Antibody substitutions against the thiamine biosynthesis protein ThiS

The target is ThiS from Actinomycetes: MHITVNGEARETAATTVEELVVEEVGQAPGAGTAVAIDAEVVPRSEWGSTRVAEGSRVDILTAVQGG

The starting antibody Fv, numbered sequentially along each chain, is: VH: QVQLQQSGAELARPGASVKLSCKASGYTFTNYEISWVKQRTGQGLEWIGENFLLSGYAYHNEKFRGKATLTADKSSSTAYVQLSSLTSEDSAVYFCARGGNGAMLVYWGQGTLVTVSA VL: DVLMTQTPLSLPVSLGDQASISCRSSQSLEVYGLEYPLEWYLQKPGQSPKLLIYKTSNRLSGVPDRFSGSGSGTDFTLKISRVEAEDLGVYYCFQEGFTTDTFGGGTKLEIK

A model of the two together, with the target as the first chain:
């Protein structure tokens, strides 16, 4: 499946937002990660039920703590 | 039709553990997360955490880290919350709920009463 | 933590009155240009809570149109245009946030 993550082309086997976040972050998801598909927020409670489609534009933003 | 059937009331002693169950039916179990909510008698609702059933990860409200452990058995379509080191503060009704349609807590179980008494 | 403060704690009404319930968050629900959803729930005595409003203003199918939600940022409101007896109970706001998910403290809608 071919998608865009943060403006860059990506080939992925992930089928849900939950899987894509784990793939991108590399560990269990936690507070401070935001996801949008086509500029619309996907809240954490919807990550497991939100499918990623071919050609989706996904933004994954992780909060950076100072220091 | 989506249904969440919770286990029966628990009576436990301080220091013990209990494991509450929430059996899901009417949908594909791993397509939706299960959340747990606590309500003490005469008090408000507290969100405990959610279990991501496809990946197996759980996310907890920090207040409940170490107190509540969220697990699931995909083969029986059943979610669990285990409450450890029980005190009188853990006496409450515990609800499970499933998300959907842009909301976190769309379908609710009937609740399980836990009573912790010496 | 994001704290959700509901006012009033108790709202006595006569049937047919308009009711308005406020929910204020300690932090904006708009983060990085993304507006996180706010939900409203009703719990009647002895029952599980029921979803009324999701994504701030959307009524769940089957919820009467006398219920309306509005707000953004830190300030959110649930309005009931004409209170009926079946509307009595405790209302909770719930935020699905960037950093945490929390309920408000509840507002009891009751007969004067």
């Amino acid at each position: 499946m071919h998608i865009t993550v943060n403006g860059e082309a990506r080939e992925t086997a992930a089928t849900t937002v939950e899987e894509l976040v784990v793939e991108e972050v590399g560990q269990a998801p936690g507070a401070g990660t935001a996801v949008a598909i086509d500029a619309e927020v996907v809240p954490r409670s919807e990550w497991g039920s939100t499918r990623v489609a071919e050609g989706s534009r996904v933004d994954i933003l992780t909060a950076v703590q100072g220091g | 039709q989506v249904q969440l059937q919770q286990s029966g009331a628990e009576l436990a002693r301080p220091g013990a553990s209990v494991k509450l169950s929430c059996k899901a039916s009417g949908y594909t179990f791993t397509n939706y997360e299960i959340s747990w909510v606590k309500q003490r008698t005469g008090q408000g609702l507290e969100w405990i955490g959610e279990n991501f059933l496809l990946s197996g990860y759980a996310y907890h409200n920090e207040k409940f880290r170490g107190k509540a452990t969220l697990t699931a058995d995909k083969s029986s379509s059943t979610a669990y919350v285990q409450l450890s080191s029980l005190t009188s503060e853990d006496s409450a009704v515990y609800f499970c709920a499933r998300g959907g349609n842009g909301a976190m807590l769309v379908y609710w179980g009937q609740g399980t009463l836990v009573t912790v008494s010496a | 933590d994001v704290l959700m403060t509901q006012t009033p704690l108790s709202l006595p009404v006569s049937l047919g009155d308009q009711a308005s319930i406020s929910c204020r968050s300690s932090q904006s629900l708009e983060v990085y240009g993304l507006e996180y959803p706010l939900e409203w729930y009703l719990q009647k005595p002895g029952q599980s809570p029921k979803l009324l409003i999701y994504k701030t203003s959307n009524r769940l199918s089957g919820v009467p149109d006398r219920f309306s939600g509005s707000g953004s940022g830190t300030d959110f409101t649930l309005k009931i245009s004409r209170v009926e007896a079946e509307d009595l109970g405790v209302y909770y706001c719930f935020q699905e946030g960037f950093t945490t998910d929390t309920f408000g403290g509840g507002t009891k809608l009751e007969i004067k």

Every structure here is a model, and every binding outcome is a prediction drawn from those models rather than a measurement.

The first mutant changes F to Y at position 52 and Y to W at position 59, both in heavy CDR2. Heavy F52 lies against target E18, R44 and W47, and heavy Y59 against R44. The predicted effect is negative, and the model cannot place the antibody reliably. Both side chains grow, so crowding near target R44 is plausible.

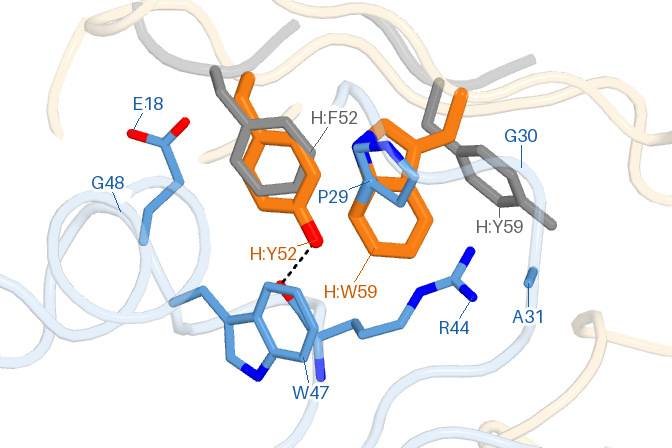
Heavy F52Y and Y59W near target E18, R44 and W47, with old side chains gray, new ones orange and target residues blue. The close-ups each come from a single predicted structure, whose polar contacts are dashed; a bond that most other predictions lack is treated as absent in the text.

Next comes Y to L at heavy position 57, in CDR2, where the tyrosine rests on target V22, A28 and P29. This mutant ranks worse than the starting design. Its placement is too uncertain for contacts to explain why.

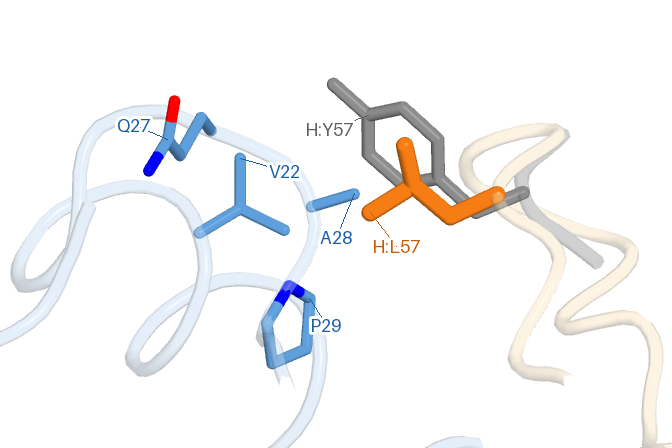
Heavy Y57L beside target V22, A28 and P29.

Another mutant pairs E to G at heavy position 33, in CDR1, with F to L at heavy position 52. The glutamate touches target S45 and hydrogen bonds to the backbone of E46, while the phenylalanine meets E18, R44 and W47. The pair is computed to be favorable and becomes the running best. Heavy G33 makes a backbone-to-backbone hydrogen bond with target S45, heavy L52 keeps the old partners, and heavy N31 reaches target S49, though a few contacts elsewhere lapse. Smaller side chains may let the loops settle closer, and losing an acid near target E46 may ease repulsion.

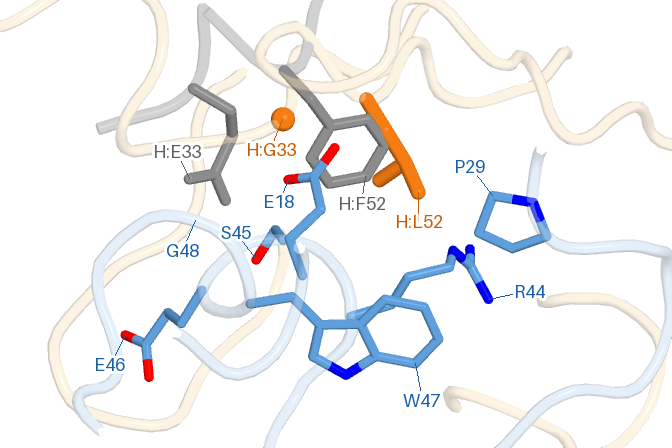
Heavy F52L and E33G with target E18, R44, S45, E46 and W47.

On this background, the heavy chain takes Y to W at position 32, G to F at 33, L to V at 54 and S to L at 55. Heavy Y32 touches target E46 and S49, G33 bonds to target S45, L54 touches target E18, and S55 hydrogen bonds to that same glutamate. The mutant is expected to be a much weaker binder, and no reliable arrangement emerges. A ring at heavy 33 could obstruct the close backbone approach, and leucine at heavy 55 lacks serine's hydroxyl.

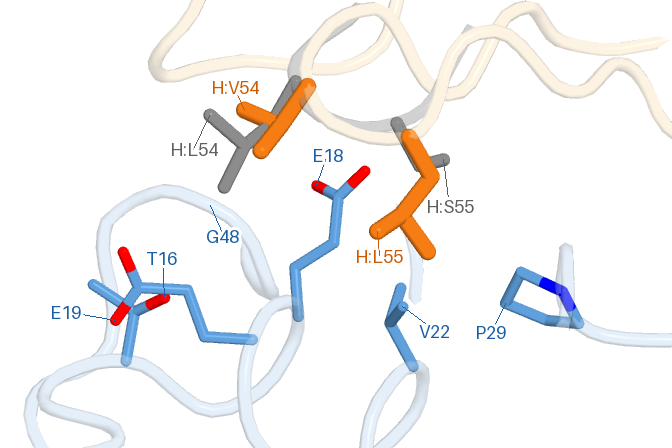
Heavy S55L and L54V, overlaid on the earlier design's pose, near target E18 and E19.

Y to L at heavy position 57 now returns, with the tyrosine lying on target A28 and P29. This time the mutant ranks far better and becomes the running best. The leucine contacts target Q27 and P29, heavy Y59 gains target G32 and a hydrogen bond to T33, and heavy framework W47 meets target R44. The smaller side chain may let its neighbors seat more closely, but apparently only once heavy 33 and 52 have changed. A substitution's predicted value can depend on its background.

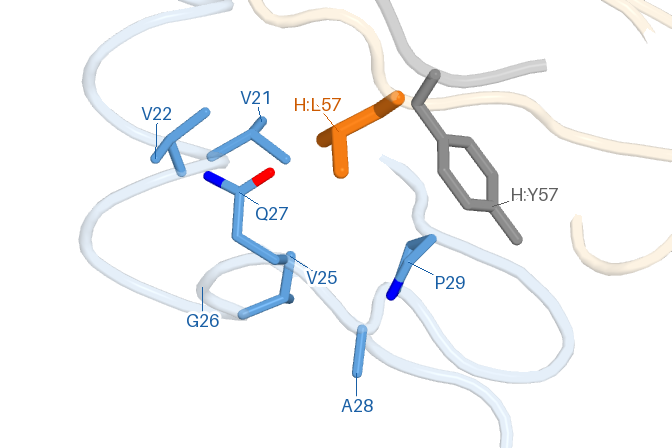
Heavy Y57L among target V22, Q27, A28 and P29.

The next mutant combines G to N at heavy position 100, in CDR3, with L to Y at light position 34, in CDR1. The glycine only grazes target S45 and E46, and the leucine covers A36, A39 and V41. The combination is computed to be unfavorable. The asparagine finds no lasting partner, the tyrosine keeps only target V41, and heavy N31 loses target S49. Either larger residue might shift the fit.

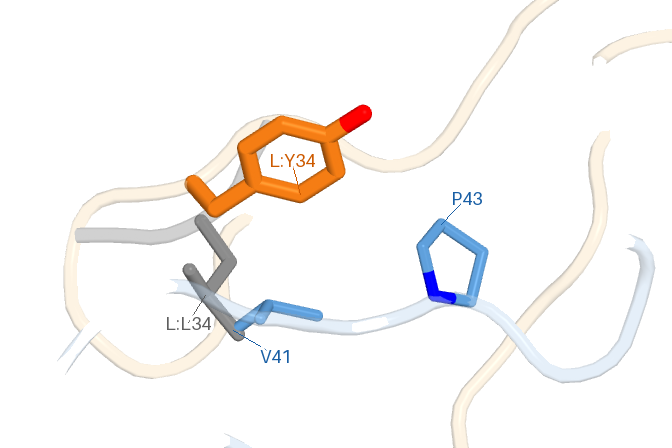
Light L34Y near target V41 and P43, with the old binder overlaid on the new pose.

Returning to heavy CDR2, a mutant makes L to F at position 52 and Y to W at position 59. The leucine touches target E18, R44 and W47. The tyrosine spans target P29, G32, T33, R44 and W47, hydrogen bonding to T33. The mutant is predicted to bind much more weakly, and its position on the target is unresolved. As before, enlarging both residues may overfill the space around target R44.

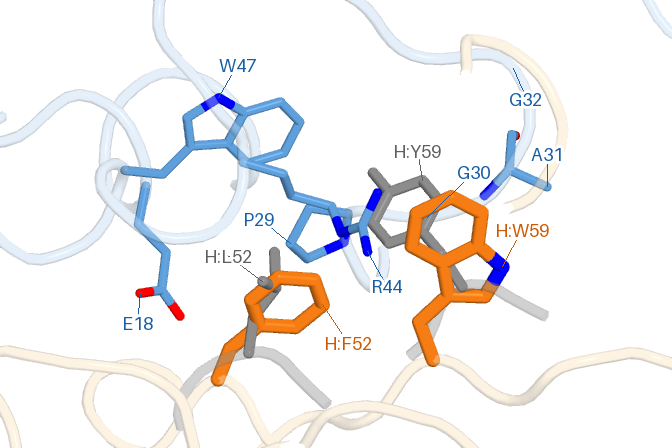
Heavy Y59W and L52F around target P29, R44 and W47.

The following mutant has N to D at heavy position 31, in CDR1, plus light L to V at 29 and Y to F at 32, in CDR1, and light T to L at 99, in CDR3. Heavy N31 bonds through its backbone to target S49, and light Y32 touches target L61. Light L29 has no stable contact, and light T99 skims target A31, G32 and A63. The predicted effect is positive, making this the running best. Heavy D31 preserves the bonds, and light 29 and 99 stay peripheral, but light F32 spreads across target A34 to A36 and D59 to L61. Dropping the hydroxyl may suit these largely nonpolar strands, although no mutant isolates that substitution.

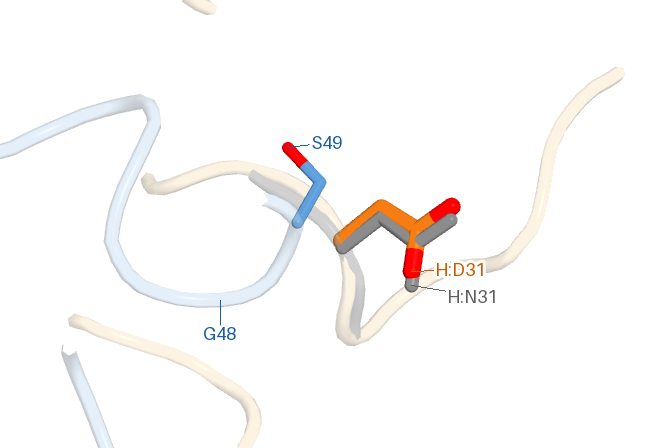
Heavy N31D beside target G48 and S49.

Next, the light chain takes L to K at position 34 and, in CDR3, F to L at position 98. The original leucine touches target A39, E40 and V41, and the phenylalanine covers G32 to A34 and L61 to A63. The mutant ranks about level with the running best and is not kept. Light K34 forms a salt bridge with target E40, and light L98 retains the old partners except G32. The charge pair may merely make up for lost packing.

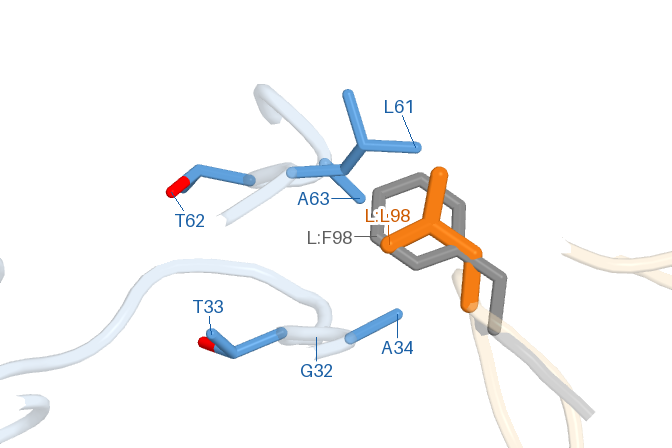
Light F98L against target G32 to A34 and L61 to A63.

L to K at light position 34 is then tried alone, replacing the same contacts with target A39, E40 and V41. The predicted effect is neutral, so leucine stays. The lysine pairs with target E40 and hydrogen bonds to the backbone of A39. These gains may be offset by lost nonpolar contact and the cost of stripping water from charged groups.

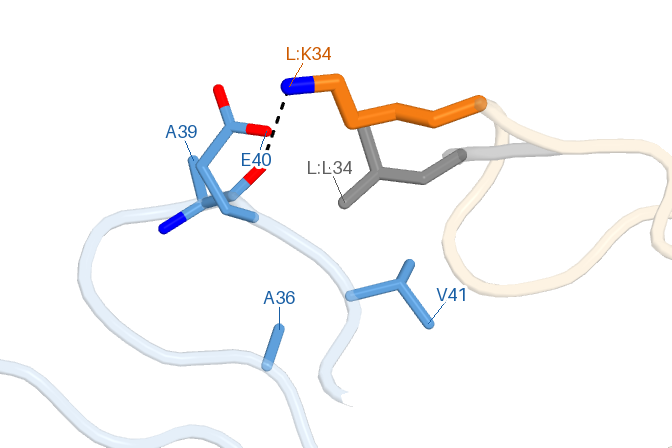
Light L34K near target A39, E40 and V41.

Another mutant makes Y to A at heavy position 59 and F to N at light position 32. The former ring spans target P29, G32, T33, R44 and W47, and the latter covers the strands around A34 and L61. The mutant is computed to be strongly unfavorable. Heavy A59 retains only target R44, and light N32 meets only target D59, with a hydrogen bond. That bond probably cannot replace two broad aromatic surfaces, though their separate contributions are unknown.

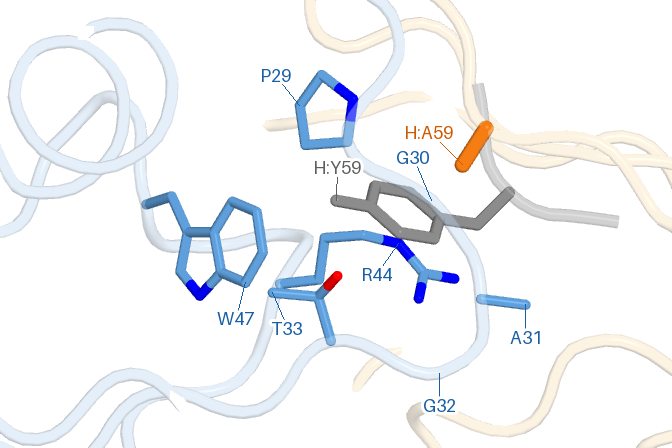
Heavy Y59A with target P29, G32, T33, R44 and W47.

The next set is heavy Y to V at position 32, Y to W at 59 and G to L at 100, with light L to F at 34. Heavy Y32 touches target E46, Y59 bonds to target T33, and G100 brushes target S45 and E46, while light L34 covers target A39 to V41. The mutant ranks far worse. Heavy V32 moves to target S45, heavy L100 adds little, and light F34 exchanges target E40 for A36. Heavy W59 bonds to the backbone of target A31 but loses G32 and T33, suggesting a poorer fit than tyrosine, though it is never tested alone.

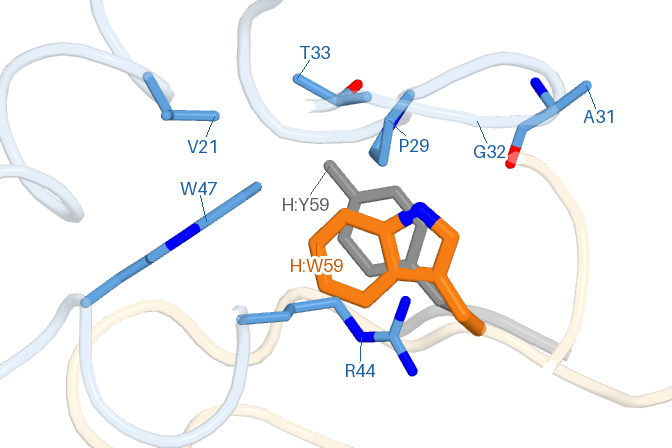
Heavy Y59W near target P29, A31, T33, R44 and W47.

F to L at light position 98 is now tested by itself, where the ring covers target G32 to A34 and L61 to A63. Predicted binding is essentially unchanged, and phenylalanine stays. Leucine loses target G32 and T62 but holds T33, A34, L61 and A63, so a sizable nonpolar side chain seems sufficient.

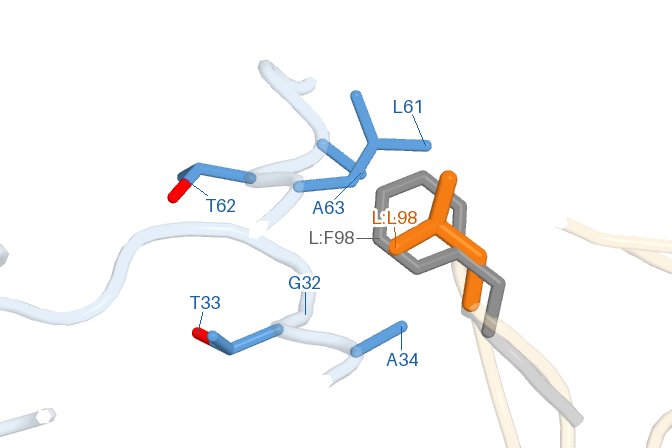
Light F98L beside target T33, A34, L61 and A63.

A heavy-chain mutant then changes L to I at position 53, L to Y at 54, L to Y at 57 and, in CDR3, M to G at 104. Heavy L53 grazes target E18, L54 touches target E18 and E19 with a backbone hydrogen bond to E18, L57 contacts target V22, Q27 and P29, and M104 skims target R44 and S45. The predicted effect is strongly negative. Heavy I53 and G104 make no lasting contact, Y54 loses the hydrogen bond, and Y57 keeps only target P29. Restoring that tyrosine probably undoes the earlier gain, though the others may contribute.

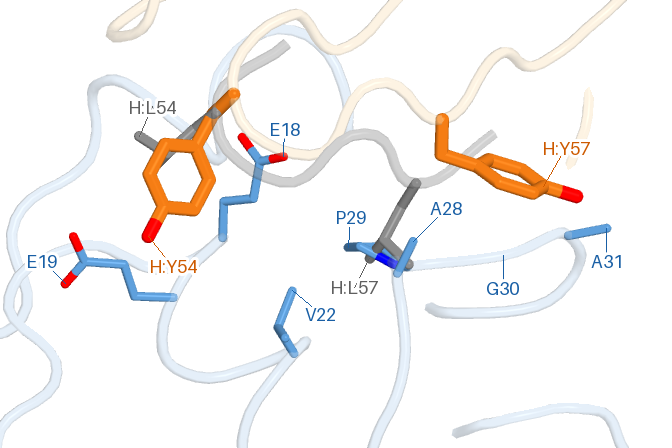
Heavy L57Y and L54Y near target E18, E19, V22 and P29.

Another mutant combines heavy L to H at position 52, L to S at 57 and G to R at 102, in CDR3, with light F to S at 98. Heavy L52 touches target E18, R44 and W47, L57 touches target V22, Q27 and P29, and G102 bonds through its backbone to target E46. Light F98 covers the strands around target A34 and L61. The mutant is expected to be a far weaker binder. Heavy H52 keeps its partners, S57 bonds to the backbone of target A28, and R102 forms salt bridges with target E40 and E46, but light S98 hardly reaches the target. The new polar contacts apparently cannot repay the lost nonpolar packing.

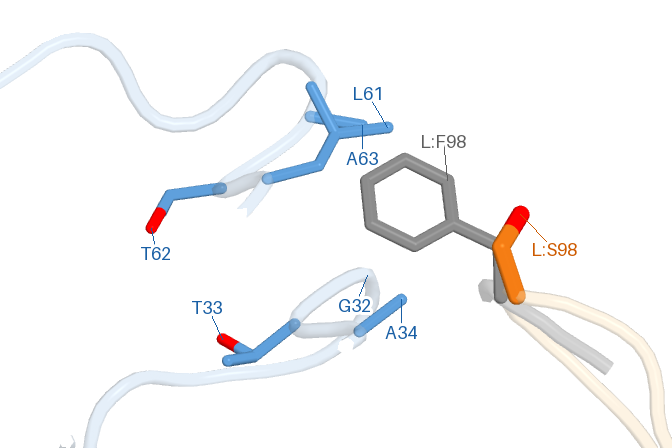
Light F98S with target G32 to A34 and L61 to A63.

The best design overall carries heavy N31D, E33G, F52L and Y57L with light L29V, Y32F and T99L. It ranks far better than the start and has a confidently modeled interface.

Its sequence is: VH: QVQLQQSGAELARPGASVKLSCKASGYTFTDYGISWVKQRTGQGLEWIGENLLLSGLAYHNEKFRGKATLTADKSSSTAYVQLSSLTSEDSAVYFCARGGNGAMLVYWGQGTLVTVSA VL: DVLMTQTPLSLPVSLGDQASISCRSSQSVEVFGLEYPLEWYLQKPGQSPKLLIYKTSNRLSGVPDRFSGSGSGTDFTLKISRVEAEDLGVYYCFQEGFLTDTFGGGTKLEIK

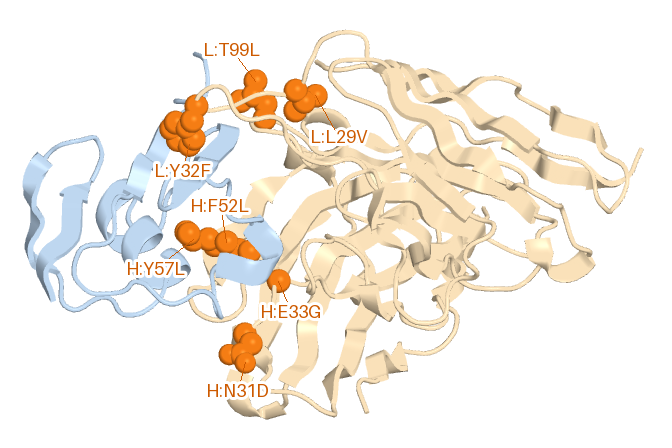
The final complex, with the target pale blue, the binder pale orange and side chains that differ from the start as orange spheres.

For this target, the predictions favor close backbone contact and well-fitted nonpolar side chains. Heavy glycine 33 lies against target S45, with heavy 31 and 102 bonding through their backbones to target S49 and E46. Leucines suit heavy 52 and, alongside G33 and L52, heavy 57. Heavy Y59 links target T33 to the surface around R44, and heavy S55 bonds to target E18. Acidic heavy E50, light E96 and light D101 surround target R44, although none is varied here.

On the target strands around A34 and L61, the predictions favor phenylalanine at light 32 and phenylalanine or leucine at light 98, while light 34 accepts leucine or lysine. Judging mostly from combined substitutions, they disfavor bulk at heavy 33 and 100, tryptophan or alanine at heavy 59, and small polar residues in place of broad nonpolar contacts, even when new hydrogen bonds or salt bridges appear.